# Designing a nanobody against 3-hydroxyacyl-ACP dehydratase

The target is a 3-hydroxyacyl-ACP dehydratase from Desulfuromonadales, a type of enzyme used in fatty acid synthesis. Its site spans the end of a helix, the following loop, and neighbouring strands and loops.

Target sequence: MSPLRRAIADSARGPVAVHETEQWSQEFAFAPDFLGFSGHFPGYPVVPAVVQVLTAQMLVEAVTGRPLRLTALDNAKFLIQLHPEDVITVRCRQKKVTAAAILYEGTLSVAAGVAASFQLALAEKDAGC

Starting nanobody (VHH): QVQLVESGGGLAKPGGSLRLSCVATGTDVRLAKSGWYRQAPGKDRELVAEIALARFIKYADSVKGRFTISRDDAKNAVYLQMSDLKSEDTAVYYCNINRPRGTGGVLDREDYWGQGTRVTVSS

The two are predicted to dock like this:
């Protein structure tokens, strides 16, 4: 168990929701004392890209009930900075299935629009990895 | 209120086939890891098969190649196709749905169980 993963999980503000055609969402908000802001600029905390990607991965893990491993990240765009207390809607949609992984489209959105988008390749973790 | 209703059990001869169905109400199977467990007399309940999304499928070694789990999202149902049945497959089969509790994720989950459907394989 990672302290960062625990802190992200504790930042969820609603249940996982399912939408048409293998799409899921969950709302998050990061409090000012969120662990992932540590070492950020004084007076201007911003949610790091690695936290945004991991949050989307954790939504897929919540749906599957299984720990997953990120094997690739493609087409990443980070368009709006995310700040403490922003209400963030995280969405995932299953894309292609390959022999090695399942591809997911992930987005993070705020009231102003899409803050981030990327494609995740996720594979099952084996016991002992 | 979550309810799981199993059907499709019964008596089969060795080498025969049965198809178990589990219809869920009060939850969406797309939010969950779903599975089939079985309990033979005098034994602990054991995993038979589980499915999360269309690709994350796991089988007990004793049923690999003979049983197939599937999910029908439109019917909110989970199925177990059992083929080449053997006497050791005799058990009560239970549907399980495992999903996030509240705002939980992979770590904070809840289980729902059906009442079971009996499968008897006898020569």
């Amino acid at each position: 168990m990672s302290p960062l993963r625990r802190a992200i999980a504790d930042s969820a503000r609603g249940p996982v929701a399912v939408h048409e055609t293998e799409q899921w969402s969950q709302e998050f908000a990061f409090a000012p004392d969120f662990l992932g802001f540590s070492g950020h600029f004084p007076g201007y905390p911003v949610v790091p890209a690695v936290v945004q990607v991991l949050t989307a991965q954790m939504l897929v893990e919540a749906v599957t009930g299984r720990p997953l491993r990120l094997t690739a990240l493609d087409n990443a765009k980070f368009l709006i900075q995310l700040h403490p207390e922003d209400v963030i809607t995280v969405r995932c949609r299953q894309k292609k299935v390959t022999a090695a992984a399942i591809l997911y489209e992930g987005t993070l959105s705020v009231a102003a629009g899409v803050a981030a988008s990327f494609q995740l390749a996720l594979a099952e973790k084996d016991a002992g990895c | 209120q979550v309810q799981l209703v199993e059907s499709g059990g019964g008596l089969a001869k060795p080498g025969g086939s049965l198809r178990l169905s589990c219809v869920a109400t009060g939850t969406d199977v797309r939010l969950a890891k779903s599975g089939w467990y079985r309990q033979a007399p005098g034994k602990d309940r054991e995993l038979v098969a589980e499915i999360a999304l269309a690709r994350f499928i796991k089988y007990a070694d004793s049923v690999k190649g003979r049983f197939t789990i599937s999910r029908d999202d439109a019917k909110n149902a989970v199925y177990l196709q059992m083929s080449d049945l053997k006497s050791e497959d005799t058990a009560v089969y239970y549907c399980n749905i495992n999903r996030p509790r509240g705002t939980g994720g992979v770590l904070d989950r809840e289980d729902y169980w059906g009442q079971g459907t009996r499968v008897t394989v006898s020569s």

Numbering runs sequentially along each chain, without an antibody scheme. All structures here are computed, so every effect on binding is a prediction rather than a measurement. Each variant changes the binder and is compared with the best design so far.

## Variant 1

Q: Do Lys33Arg, Leu53Ala and Phe56Met improve, impair or maintain binding?

A: They likely improve it. In CDR1, Arg33 hydrogen-bonds to the backbone of target Gly65, which lysine only brushed. In CDR2, Ala53 gives up leucine's hydrophobic packing, while flexible Met56 keeps most of phenylalanine's contacts, including a backbone hydrogen bond to target Arg66. Binder Lys58 gains a salt bridge with target Glu124. The credit cannot be divided, and all three changes carry forward.

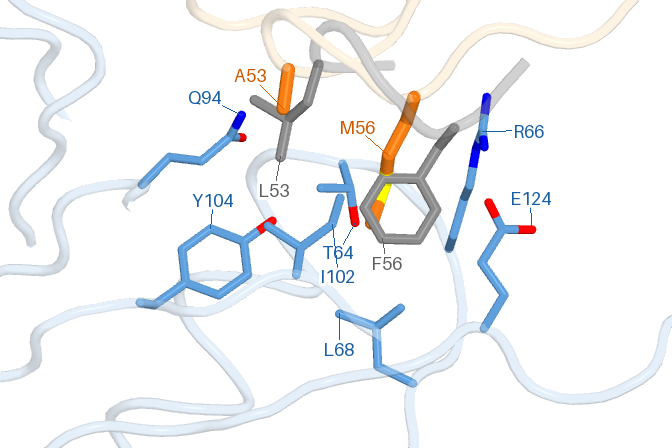
Phe56Met and Leu53Ala near target Thr64, Arg66, Ile102 and Tyr104, with old side chains gray, new ones orange and target residues blue. The close-ups each come from a single predicted structure, whose polar contacts are dashed; some don't hold up in repeat predictions, and the text doesn't count them.

## Variant 2

Q: Do Ala32Ser and Arg55Ser leave binding better or worse?

A: Neither; predicted binding is about equal. Ser32, like alanine, only grazes target Val63. In CDR2, Ser55 hydrogen-bonds to target Gln94, which arginine hardly reached, but this brings no net gain. Neither change is kept.

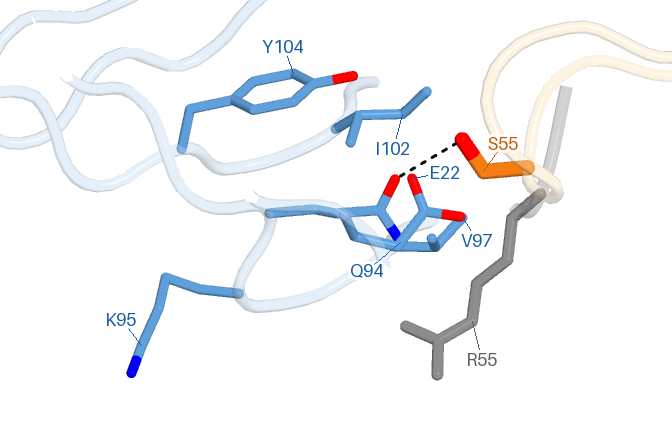
Arg55Ser near target Glu22 and Gln94.

## Variant 3

Q: Would you expect Ala52Thr, Thr103Tyr and Val106Lys to destabilise the complex?

A: Yes, it is likely destabilised. Thr52 adds target Arg66 to its contact with Thr64, but CDR3 loses its hold. Tyr103 has no steady partner, whereas threonine touched target Ala12 and Gly14 and hydrogen-bonded through its backbone to Gln26. Lys106 abandons valine's packing on target Glu61, and binder Lys58 loses its salt bridge. These losses may explain the decline, and the variant is dropped.

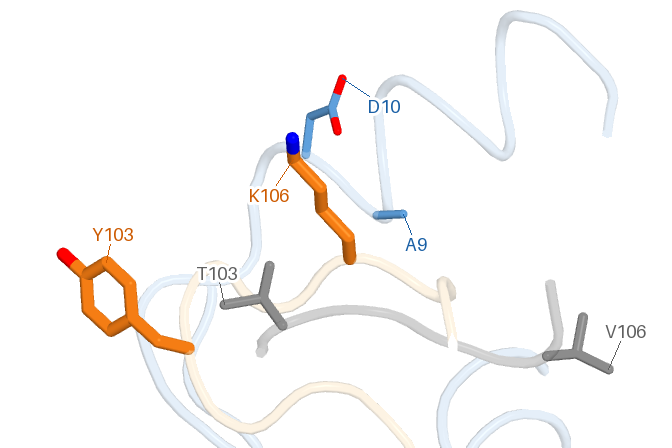
Thr103Tyr and Val106Lys with target Ala9 and Asp10, the old binder laid onto the new pose.

## Variant 4

Q: Are Arg33Tyr and Glu50Ile an upgrade?

A: No, a large predicted downgrade. The model cannot place the binder reliably, so new contacts are unknown. Isoleucine cannot replace the salt bridge from CDR2's Glu50 to target Arg66, and tyrosine may not reproduce Arg33's bond to the target Gly65 backbone. Either loss could matter; both changes are discarded.

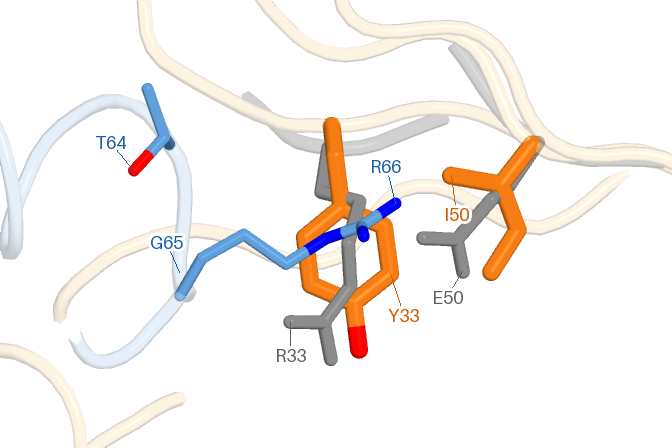
Arg33Tyr and Glu50Ile near target Thr64, Gly65 and Arg66.

## Variant 5

Q: Would Val106Ile and Leu107Asn be worth keeping for binding?

A: Yes, predicted binding improves. In CDR3, Val106 rested on target Glu61 alone, while isoleucine, one carbon larger, also reaches Gly65, Arg66 and Pro67. Asn107 lies against target Met1 as leucine did. The wider packing at 106 is the likelier cause, though it is not isolated. Both changes carry forward.

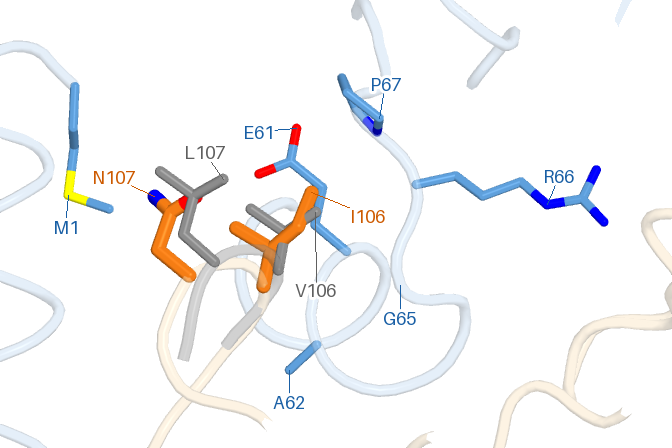
Val106Ile and Leu107Asn near target Met1, Glu61, Gly65, Arg66 and Pro67.

## Variant 6

Q: Do Arg33Glu, Lys58Tyr and Ile106Val improve, impair or maintain binding?

A: They likely impair it severely, and no trustworthy pose emerges. Glutamate cannot donate Arg33's hydrogen bond to the target Gly65 carbonyl, tyrosine cannot form Lys58's salt bridge with target Glu124, and valine shortens the side chain covering target Gly65 to Pro67. Any of these could contribute, and none is kept.

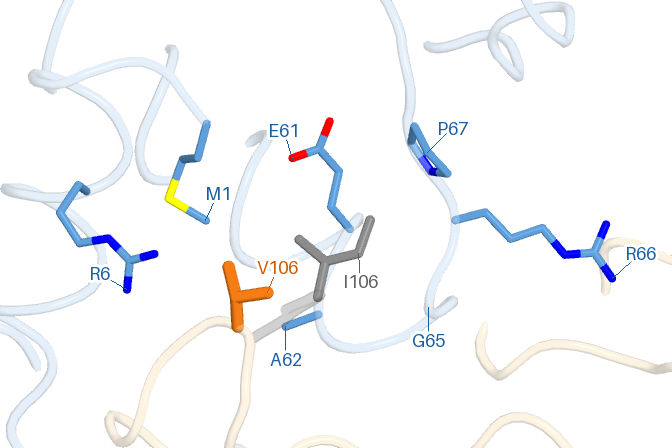
Ile106Val near target Glu61, Gly65, Arg66 and Pro67, the variant laid onto the earlier design's pose.

## Variant 7

Q: Do Leu31Ile and Thr103Tyr leave binding better or worse?

A: Neither; modelled binding looks about equal. Here the Tyr103 ring spreads across the target loop from Ala12 to Pro15, where threonine touched only Gly14, and the backbone bond to Gln26 survives. In CDR1, however, beta-branched Ile31 keeps only target Val18, losing Val16 and Ala17. Gain and loss may cancel. The best design so far stands.

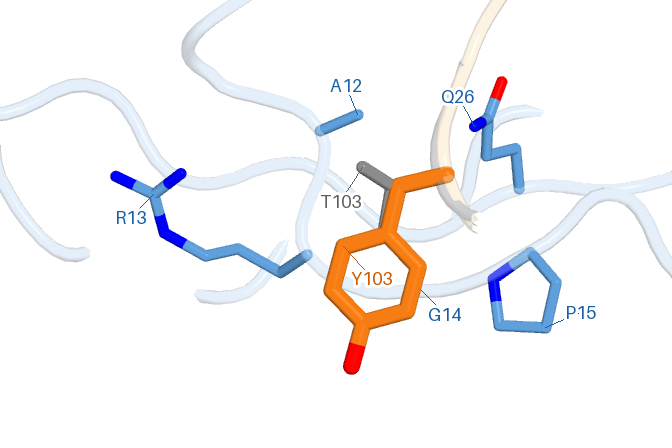
Thr103Tyr beside target Ala12 to Pro15 and Gln26.

## Variant 8

Q: Would you expect Arg30Val and Ile57Gln to destabilise the complex?

A: Yes, it is likely much less stable. CDR1's Arg30 lies against target Val18 and makes a backbone hydrogen bond to Trp24, but short, branched valine scarcely reaches either. Gln57, like isoleucine, only skims target Arg66, so position 30 is the likelier cause. Neither change is kept.

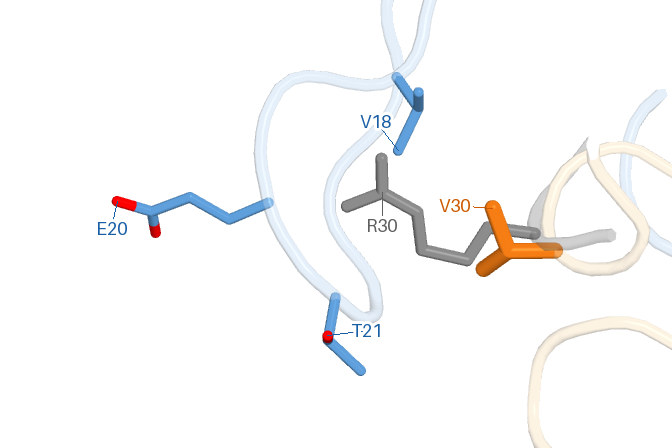
Arg30Val near target Val18, Glu20 and Thr21.

## Variant 9

Q: Are Met56Arg and Ile106Met an upgrade?

A: No, a predicted downgrade. Arg56 gains a salt bridge with target Glu124 but loses methionine's packing on Thr64 and Arg66, along with the backbone bond to Arg66. Met106 loses target Gly65, and binder Arg33 now sits near the like-charged target Arg66. The new ion pair apparently cannot repay these costs, and the variant is dropped.

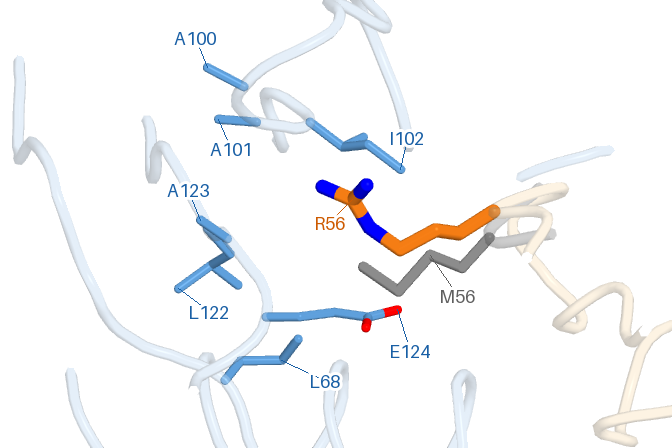
Met56Arg near target Leu68, Ile102 and Glu124.

## Variant 10

Q: Would Ala53Leu and Asp111Pro be worth keeping for binding?

A: No, predicted binding falls sharply, with no dependable pose. Ala53 sits against target Trp24 and Val63, where leucine might now crowd, although it fitted in the starting design. Asp111 has no steady target contact, but proline could distort CDR3 by restricting its backbone. The cause stays open, and both changes are discarded.

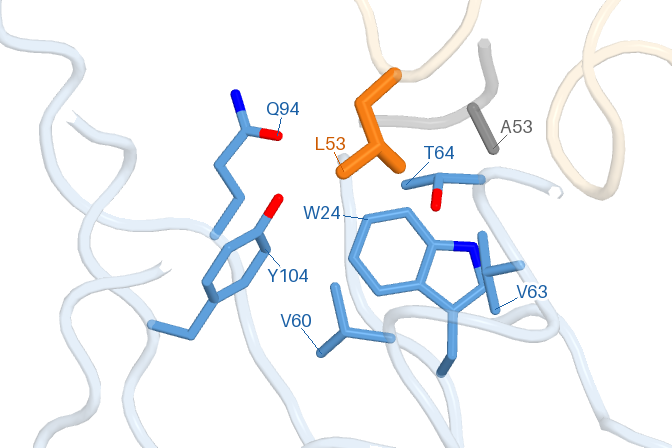
Ala53Leu near target Trp24, Val63, Thr64 and Tyr104.

## Variant 11

Q: Do Arg30Ser, Ile51Glu and Asn107His improve, impair or maintain binding?

A: They likely impair it. Ser30 keeps the backbone bond to target Trp24 but loses arginine's packing on Val18, again suggesting that length matters here. Glu51 only brushes target Arg66, His107 touches target Met1 as asparagine did, and binder Ala53 slips off target Val63. None is kept.

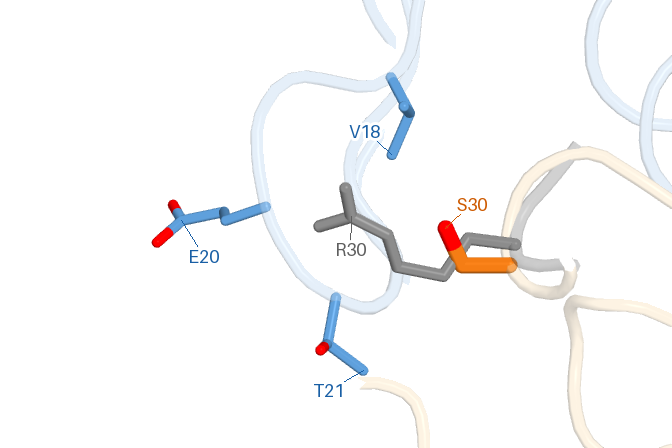
Arg30Ser near target Val18, Glu20 and Thr21.

## Variant 12

Q: Do Ala54Tyr and Gly105Asn leave binding better or worse?

A: Much worse, by prediction. In CDR2, Tyr54 trades alanine's contact with target Tyr104 for packing on Glu22 and Val97 and backbone hydrogen bonds to Glu22 and Gln94. In CDR3, position 105 shifts from grazing target Ala62 to grazing Ala9. Binder Ala53 loses target Trp24 and Val63, suggesting that the added bulk unseats the loops. The variant is dropped.

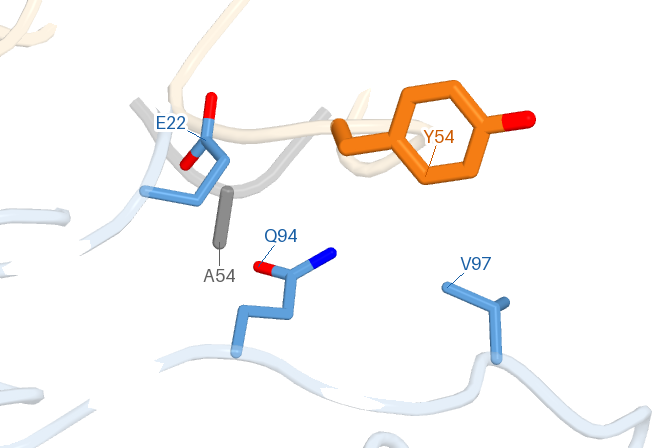
Ala54Tyr with target Glu22, Gln94 and Val97, the old binder laid onto the new pose.

## Variant 13

Q: Would you expect Ala32Gly and Thr103Tyr to destabilise the complex?

A: No, it is likely stabilised. Alanine only grazed target Val63, but Gly32 forms a backbone-to-backbone hydrogen bond with it, perhaps because losing the methyl allows a closer approach. Binder Asp28 gains packing on target Val18, and binder Arg30 bonds to the target His19 backbone. Tyr103 covers target Ala12 to Pro15 as in variant 7, this time with Leu31 retained. Both changes carry forward.

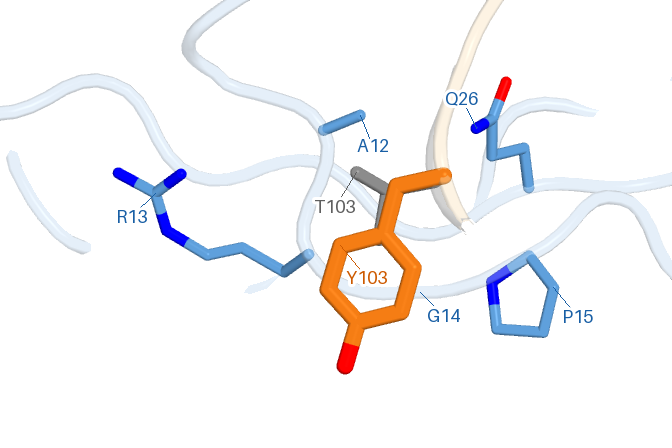
Thr103Tyr beside target Ala12 to Pro15 and Gln26.

## Variant 14

Q: Are Glu50His and Gly105Pro an upgrade?

A: No, a large predicted downgrade. His50 touches target Arg66 but, being mostly neutral, forms no salt bridge. Rigid Pro105 leaves target Ala62 for Ala9, and CDR1's new contacts through Asp28 and Arg30 disappear. Lost charge pairing and a reshaped CDR3 are both plausible causes. Neither change is kept.

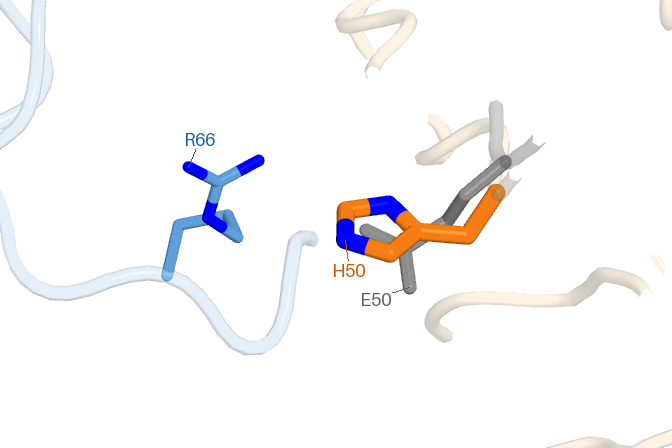
Glu50His beside target Arg66.

## Variant 15

Q: Would Leu31Tyr and Ile106Val be worth keeping for binding?

A: No, predicted binding declines steeply. Bulkier Tyr31 keeps target Val16 and Val18 but loses Val63, and CDR1's new contacts through Asp28 and Arg30 again vanish. Val106 retreats to target Glu61 alone, reversing the packing gained in variant 5. Both may contribute, and both are discarded.

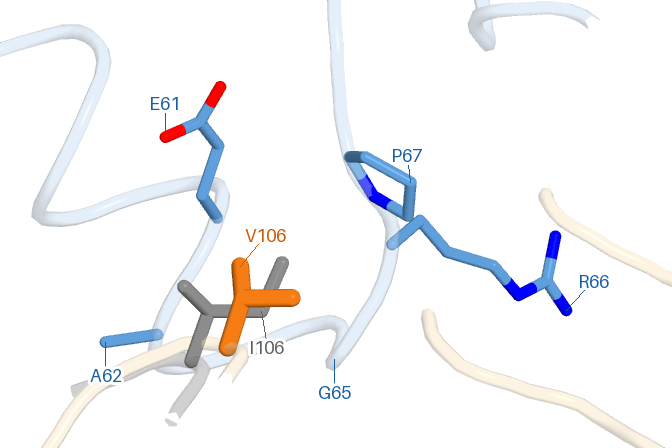
Ile106Val near target Glu61, Gly65, Arg66 and Pro67.

## Variant 16

Q: Do Met56Phe and Tyr103Val improve, impair or maintain binding?

A: They likely impair it. Phe56 matches methionine's contacts, though binder Arg55 loses a salt bridge with target Glu22. Val103 keeps target Gly14 and the backbone bond to Gln26 but uncovers Ala12, Arg13 and Pro15. The missing ring is a plausible cause, and the variant is dropped.

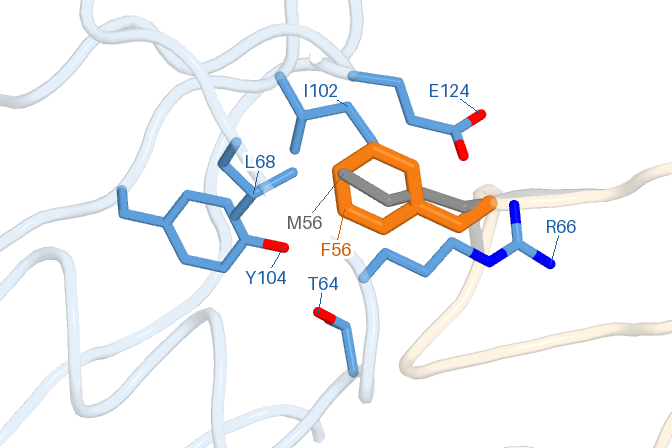
Met56Phe near target Thr64, Arg66, Leu68, Ile102 and Glu124.

## Variant 17

Q: Do Pro100Val and Arg109Asn leave binding better or worse?

A: Far worse, by prediction, and the binder's placement becomes uncertain. Pro100 hardly meets the target but may hold CDR3 in shape. Arg109 hydrogen-bonds to the backbone of target Ala62, which shorter asparagine may not reach. These effects cannot be separated, and neither change is kept.

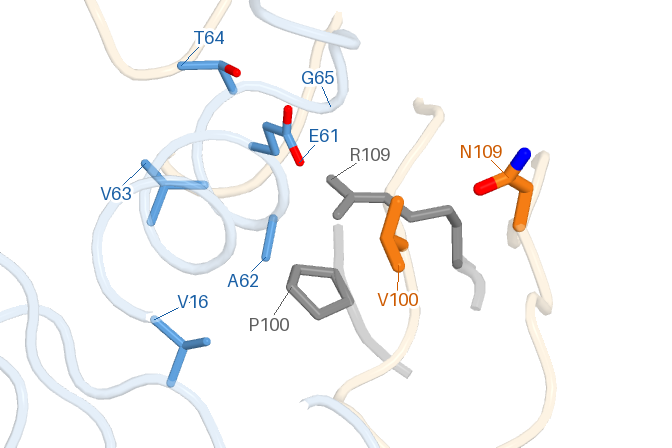
Arg109Asn and Pro100Val near target Val16 and Glu61 to Gly65.

## Variant 18

Q: Would you expect Arg30Tyr and Tyr103Lys to destabilise the complex?

A: Yes, it is likely destabilised. Tyr30 still rests on target Val18 but loses the hydrogen bonds to His19 and Trp24. Lys103 gains a bond to the target Ala12 backbone, yet covers less of that loop and brings positive charge near target Arg13. Either could explain the decline, and both changes are discarded.

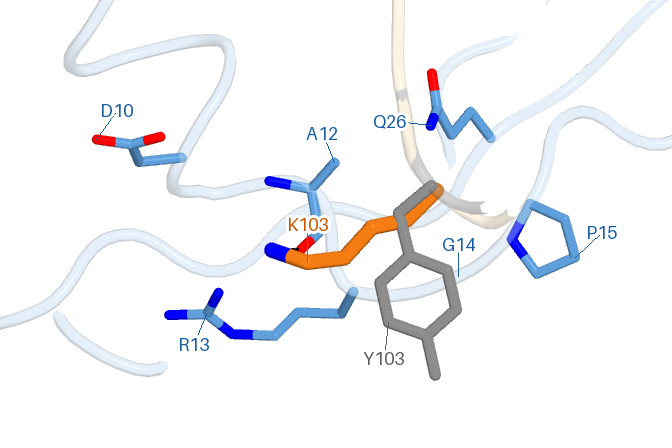
Tyr103Lys beside target Ala12 to Pro15 and Gln26.

## The resulting design

The best design overall is variant 13, which carries Ala32Gly, Lys33Arg, Leu53Ala, Phe56Met, Thr103Tyr, Val106Ile and Leu107Asn. It is predicted to bind far better than the starting nanobody, with a confidently modelled interface.

Final sequence: QVQLVESGGGLAKPGGSLRLSCVATGTDVRLGRSGWYRQAPGKDRELVAEIAAARMIKYADSVKGRFTISRDDAKNAVYLQMSDLKSEDTAVYYCNINRPRGYGGINDREDYWGQGTRVTVSS

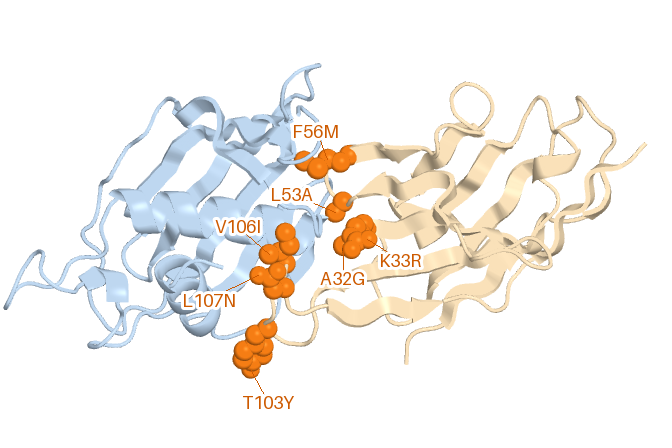
The whole final complex, with the target pale blue, the binder pale orange and side chains that differ from the start as orange spheres.

## What this target wants

Because changes came in groups, each preference is an inference. The predictions favor a binder that hydrogen-bonds to the exposed backbone around the target's helix end, with Gly32 meeting target Val63, Arg33 meeting Gly65, and Arg109 meeting Ala62. They also favor complementary charges: binder Glu50 for target Arg66, and binder Lys58 for target Glu124.

For packing, they favor long Arg30 and aliphatic Leu31 over target Val18, a large hydrophobe such as Met56 between target Thr64 and Ile102, aromatic Tyr103 across target Ala12 to Pro15, and Ile106 against target Glu61 and Gly65 to Pro67. Binder positions 53, 54 and 105 are small in the best design.

The predictions argue against shortening binder Arg30, removing the charge at 50, placing positive side chains at 56 or 103, and adding or removing CDR3 prolines. A new hydrogen bond or salt bridge is not expected to help if it costs the surrounding fit.